# Designing a minibinder against PaaJ

A loop tyrosine sits among the nonpolar side chains and exposed backbone that form this site on the target, phenylacetate-CoA oxygenase subunit PaaJ from Actinomycetota. All structures and effects here come from computational predictions of the interface, not from measurements.

Target sequence: MLTRDSRRRLSLSADAFTVGEIREAVSTVTDPEIPVLSISDLGILRGVTVEDGEARVVITPTYSGCPAMSEIRSAIEAKLDELGVPGRVETRLSPAWTTDDMTPEAHRLLSKVGIAPPDNAVTCPLCGDEQSRMASFFGATACQALMVCVSCGEPFNHFKALRGALGQ

Starting 75-residue binder: GSEMDRDADRLLKIYEEKPSKESAKEAERILLKYVDKSEFFKLFEEKLKEKGVDSPQEFHEVYNMLIEAIENYNQ

A model of the two together, with the target as the first chain:
């Protein structure tokens, strides 16, 4: 009798996996420009469902076209192919993404790689000072600004805070 | 002008005018067309700067208003 493990890759149905297992796999997809951040940490992964044996993965863009949704879509499709799960990726504009959709882990990971997260204060990742000026509206990516610390004079990237209308 | 420039001008006009059901549909089409193109959003932001919208939060508020209009008219 063939083992269950030897046949799992031959399944063409999403019913071979729970929604939770599919979500976990697609959550390993990362931002290609900030690879420490998963699409789940960014808050762009909106949902995973299974309909008629097919996975449906919903993602949302950020305002700036960052990260590139085509690269994210391709990476999600590759994960579904790896599992042998038929499915598709849908991009949905609503509700609008804001930086409040990012997890606390995303903020920690940004700080770890020297990018000031979208906190209430912009903290220099080199010296900890909270006084900085914007040297450029666009930094390493469209979602980031280039800052200069007032205290130490060092430039750093800041993931721009993009709040909803009521969240100022 | 280029197609991208014309689409950015059109999106700006939709923002400046009260969205109708038809213009909200057009805004949705434009936003989805350029969802992967940061160059489009940089261009749109430059056009918004000419209208006095010149901070990251203000740009995002414009985006949110467009998305809310799209959501409201798609119901």

Each step makes substitutions in the running best, initially the starting binder. Both chains happen to have a Tyr63.

1. The binder's loop residue Asp36 hydrogen-bonds to the backbone of target Met69 and Ser70, and its Tyr63, in helix 4, rests against target Tyr63. What do Asp36Thr and Tyr63Val do? The variant is predicted to bind much more weakly. No reliable pose emerges, but the shorter side chains probably sacrifice a polar anchor, aromatic packing or both.

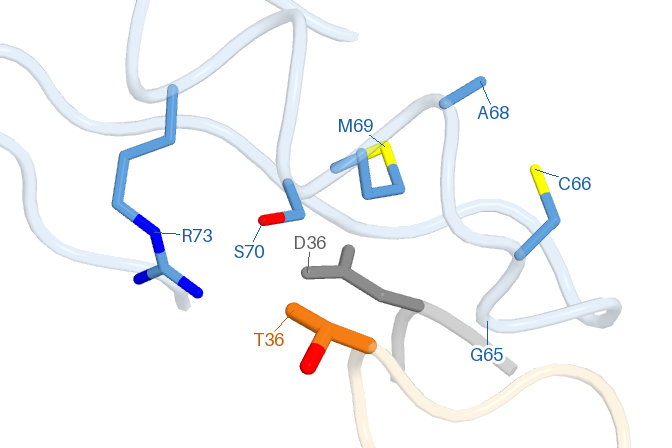
Asp36Thr is shown near target Met69 and Ser70, with the old side chain gray, the new one orange and target residues blue. The close-ups each come from a single predicted structure, whose polar contacts are dashed; the discussion ignores those that don't recur across predictions.

2. Binder His60, in helix 4, touches target Tyr63, Thr98 and Leu162 and hydrogen-bonds to the target backbone at Trp97, Leu162 and Arg163. How does His60Trp fare? The modelled interaction gets stronger, making this the running best. Tryptophan keeps the Trp97 bond and covers target Ala96, Thr98, Leu162, Arg163 and Gly164. Its larger ring likely bridges these loop segments better while still donating a hydrogen bond.

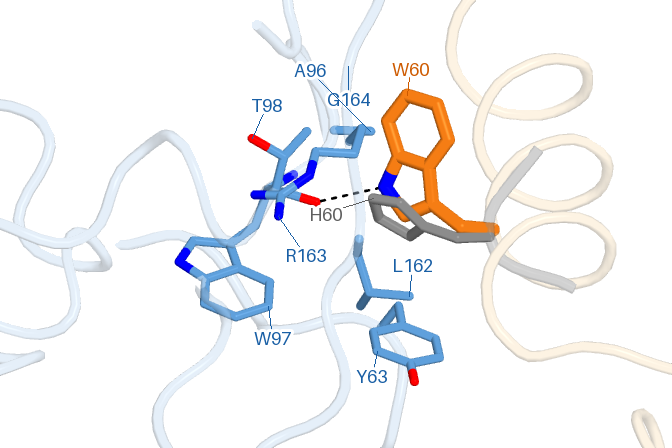
His60Trp is shown with target Ala96, Trp97, Thr98 and Leu162.

3. In the same helix, binder Gln57 bonds to the backbone of target Arg163, while binder Ile67 lies against target Leu93, Ser94 and Ala96. What follows from Gln57Phe and Ile67Ala? They are predicted to be very damaging, and the binder cannot be placed with confidence. Phenylalanine's inability to form that bond or alanine's small surface could be responsible.

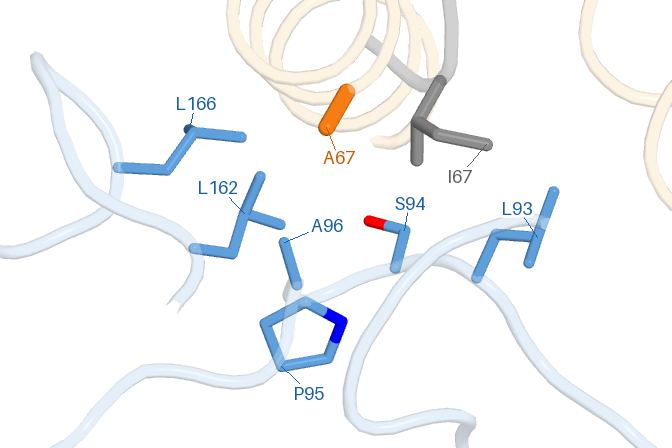
Ile67Ala is shown with target Leu93, Ser94 and Ala96.

4. In helix 3, binder Phe41 covers target Tyr63, Ser64 and Gly65, and binder Glu45 grazes target Tyr63, Phe137 and Phe138. What happens with Phe41Gly and Glu45Lys? The pair greatly underperforms in silico, leaving the pose uncertain. Glycine removes a ring and may loosen the helix, though the charge reversal could also contribute.

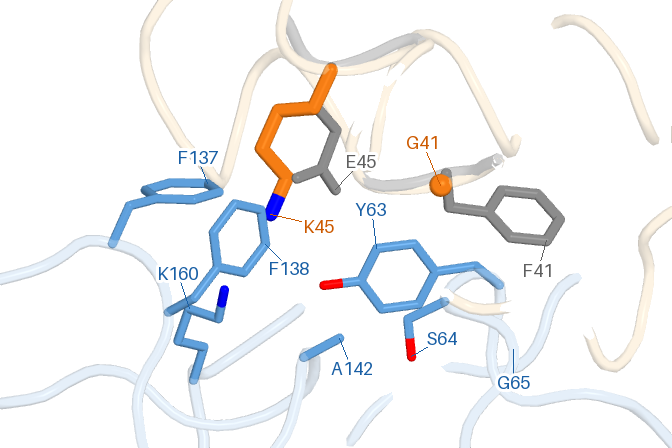
Phe41Gly and Glu45Lys are laid onto the earlier pose beside target Tyr63, Phe137 and Phe138.

5. Binder Leu32, in helix 2, meets target Leu93, and binder Phe59, in helix 4, meets target Tyr63. What is the effect of Leu32Glu and Phe59Gln? They are predicted to weaken binding sharply. There is no dependable pose to inspect, but burying polar groups against these largely nonpolar partners is probably costly.

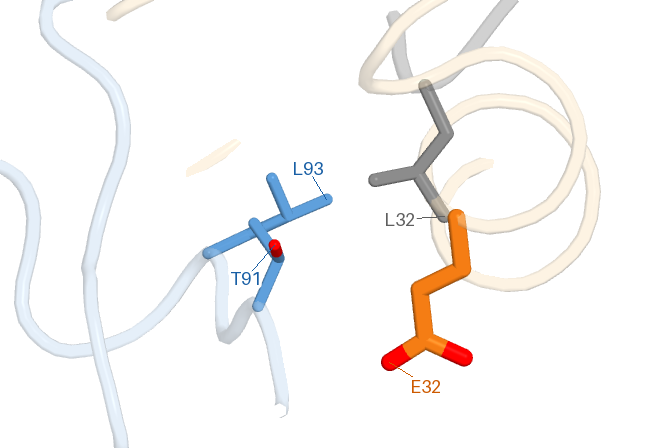
Leu32Glu is shown with target Thr91 and Leu93.

6. The binder's loop residue Lys37 only brushes target Gly65, and its Glu71, in helix 4, touches target Ser94. How do Lys37Thr and Glu71Asp compare? The variant is predicted to bind more tightly, and both substitutions are carried forward. Thr37 makes no lasting contact and Asp71 still touches the same serine, so the contacts do not explain the gain.

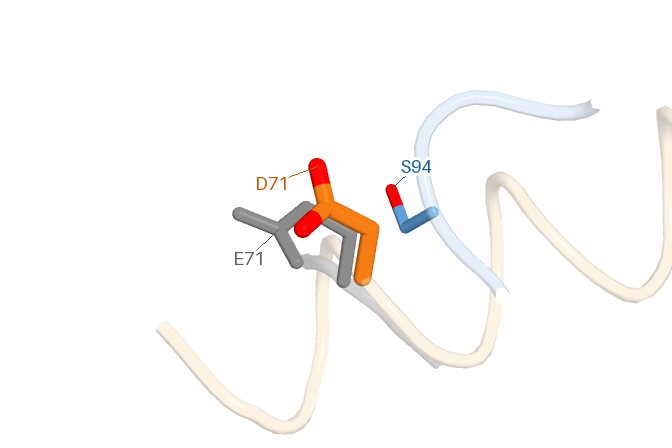
Glu71Asp is shown with target Ser94.

7. Binder Gln57 bonds to the backbone of target Arg163, and binder Trp60 spans the loops bearing target Trp97 and Leu162. What comes of Gln57Leu and Trp60Leu? The modelled interaction gets far weaker. The pose shifts: Leu57 has no steady partner, Leu60 touches only target Tyr63, and binder Asp36 releases target Met69. Leucine side chains cannot hydrogen-bond, which may leave helix 4 poorly anchored.

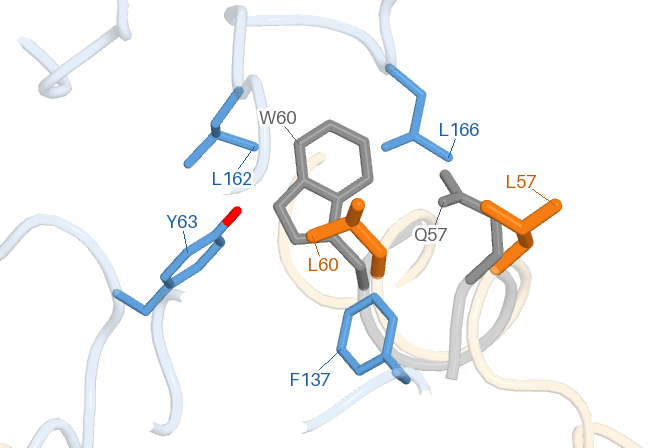
Gln57Leu and Trp60Leu are shown near target Tyr63 and Leu162, with the old binder laid onto the new pose.

8. Binder Glu46, in helix 3, and Asn72, in helix 4, have no regular contact with the target. What do Glu46Ser and Asn72Lys do? They are predicted to be tolerated, with about the same result, and the running best stands. Neither new residue engages the target, which probably explains the indifference.

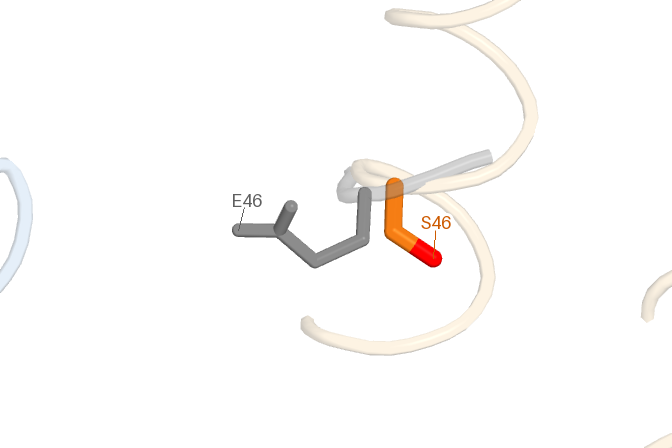
Glu46Ser is shown with no target residue close enough to draw.

9. Binder Leu32 leans on target Leu93, and binder Trp60 bonds to the backbone of target Trp97. How do Leu32His and Trp60Phe perform? This variant is predicted to bind more weakly. His32 still meets the leucine, and Phe60 retains much of tryptophan's packing but loses target Gly164 and the hydrogen bond. The missing donor is a plausible cause, though histidine's polarity may share the blame.

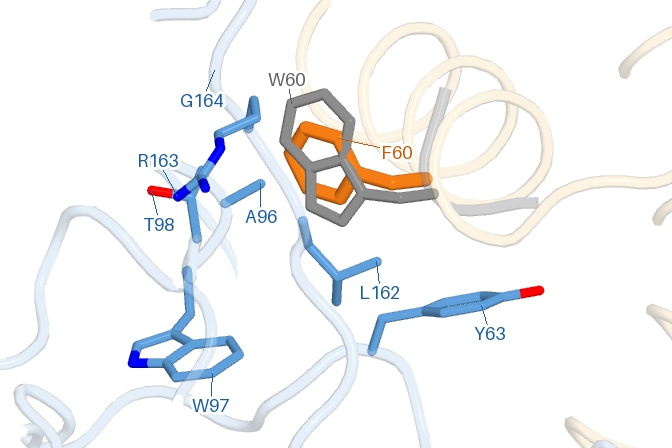
Trp60Phe is shown with target Trp97, Leu162 and Gly164.

10. Binder Trp60 and Ile67 together cover target Leu93, Ser94, Ala96 and Thr98, among others. What results from Trp60Leu and Ile67Leu? The design underperforms in silico by a wide margin. In a shifted pose, Leu60 meets target Tyr63 and Phe137, and Leu67 keeps only target Leu93. The resemblance to step 7 suggests that leucine cannot fill tryptophan's place, although neither step isolates it.

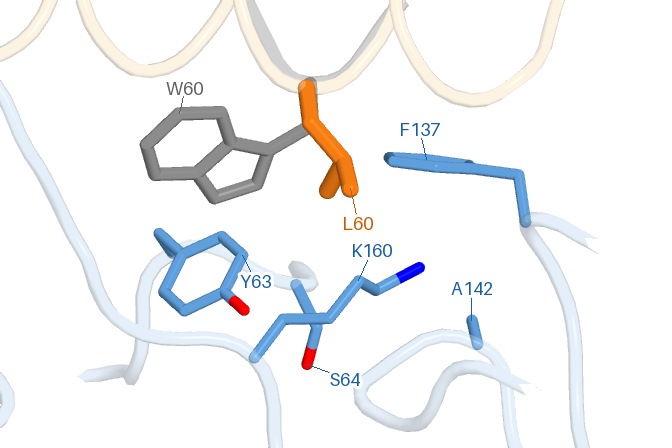
Trp60Leu is shown near target Tyr63 and Phe137, with the old binder laid onto the new pose.

11. In the running best, binder Glu45 hydrogen-bonds to target Tyr63, and binder Phe59 contacts target Tyr63 and Phe137. What do Glu45Val and Phe59Ile bring? They are predicted to strengthen binding, and both join the running best. Val45 sits against target Phe137 and Phe138, Ile59 keeps its predecessor's partners, and binder Phe41 now reaches target Phe138. Compact nonpolar side chains seem to suit this aromatic patch, though the credit cannot be divided.

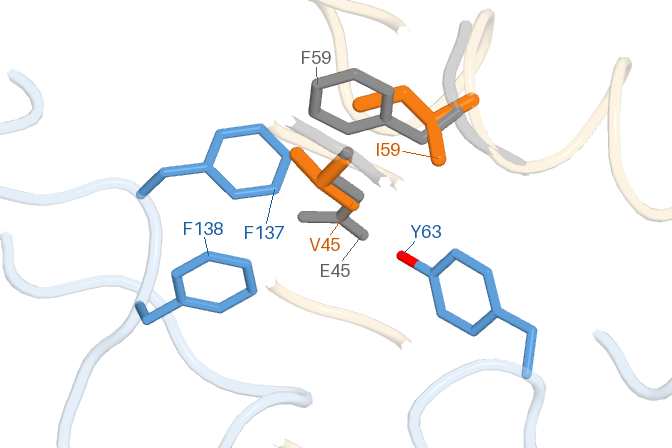
Glu45Val and Phe59Ile are shown with target Tyr63, Phe137 and Phe138.

12. Binder Trp60 now touches target Tyr63, Ala96, Thr98, Leu162 and Gly164 and bonds to target Trp97. What does the reversal Trp60His do here? The modelled interaction gets weaker. Histidine preserves the hydrogen bond but packs only against target Leu162, suggesting that ring area matters as well as the donor.

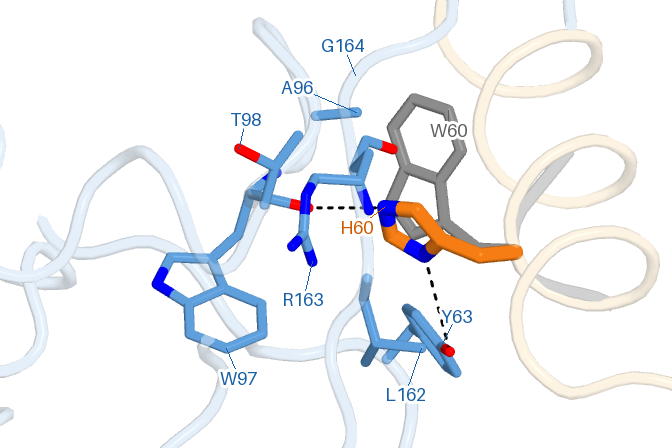
Trp60His is shown with target Tyr63, Trp97 and Leu162.

13. Binder Phe41 lies among target Tyr63, Ser64 and Phe138. How does Phe41Ala fare? It is predicted to be highly damaging. Alanine retains only the Phe138 contact, while binder Trp60 loses target Tyr63 and binder Val35 loses target Met69. The ring apparently fills space and helps seat other interface residues, consistent with step 4.

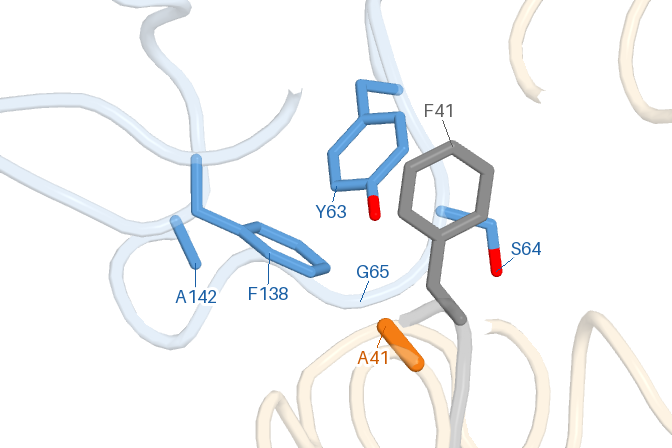
Phe41Ala is shown with target Tyr63, Ser64 and Phe138.

14. Binder Ser38, in helix 3, hydrogen-bonds to the backbone of target Ser64 and Gly65, and binder Tyr63 touches target Tyr63 and Ala96. What happens with Ser38Glu and Tyr63Ile? The variant is predicted to bind far more weakly. The binder shifts, bringing Glu38 against target Pro67 and Ala142, and Ile63 against target Leu162. Glutamate may be too long for serine's niche, and the lost aromatic ring may also matter.

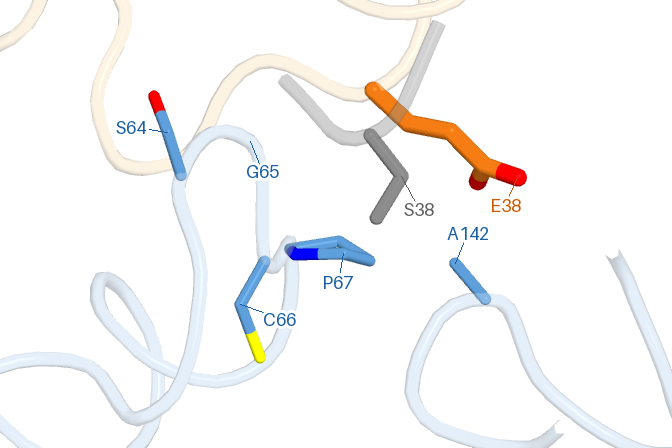
Ser38Glu is shown with target Ser64, Gly65, Pro67 and Ala142.

15. In the binder's loops, Val35 nestles against target Pro61 and Met69, while Ser55 skims target Phe137. What is the effect of Val35Leu and Ser55Pro? They are predicted to weaken binding greatly. Leu35 touches target Pro61, Ser64 and Thr91 and gains a backbone bond to target Gly65, but binder Ser38 loses its hydrogen bonds, and Pro55 has no stable contact. The larger leucine may displace the serine, or proline may strain its loop.

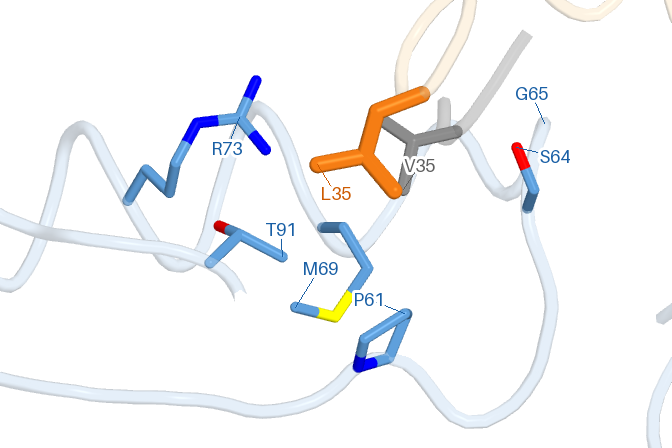
Val35Leu is shown with target Pro61, Ser64, Gly65 and Met69.

The overall best is the design from step 11, carrying Lys37Thr, Glu45Val, Phe59Ile, His60Trp and Glu71Asp. It is predicted to bind much more tightly than the start, with a confidently modelled interface.

Final sequence: GSEMDRDADRLLKIYEEKPSKESAKEAERILLKYVDTSEFFKLFVEKLKEKGVDSPQEIWEVYNMLIEAIDNYNQ

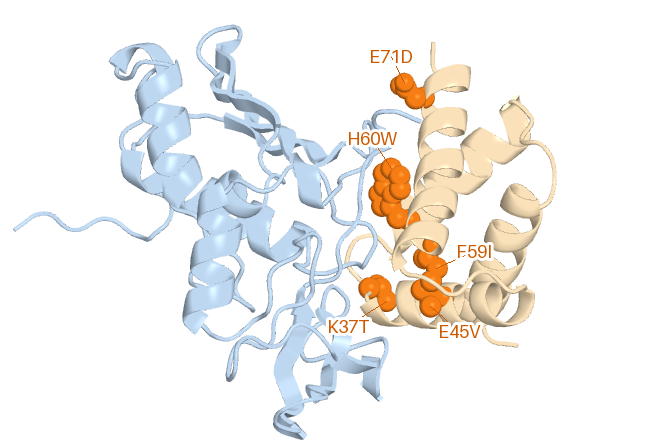
The final complex is shown with the target pale blue, the binder pale orange and side chains that differ from the start as orange spheres.

The predictions favor a binder that surrounds target Tyr63 with nonpolar side chains and hydrogen-bonds to the nearby backbone. Single substitutions give the clearest evidence: binder position 41 needs bulk such as phenylalanine's, and position 60 does best with tryptophan's broad ring and donor.

Paired substitutions more tentatively favor binder Val45 and Ile59 at the target's aromatic patch, binder Leu32 and Ile67 against target Leu93, and keeping the binder's Tyr63 and compact Val35. They also support keeping binder Asp36, Ser38 and Gln57 as polar partners for the target backbone. The changes to avoid, by these predictions, are shrinking the rings at binder positions 41, 60 and 63, putting polar groups against target Leu93, and lengthening the side chains beside target Ser64 and Gly65.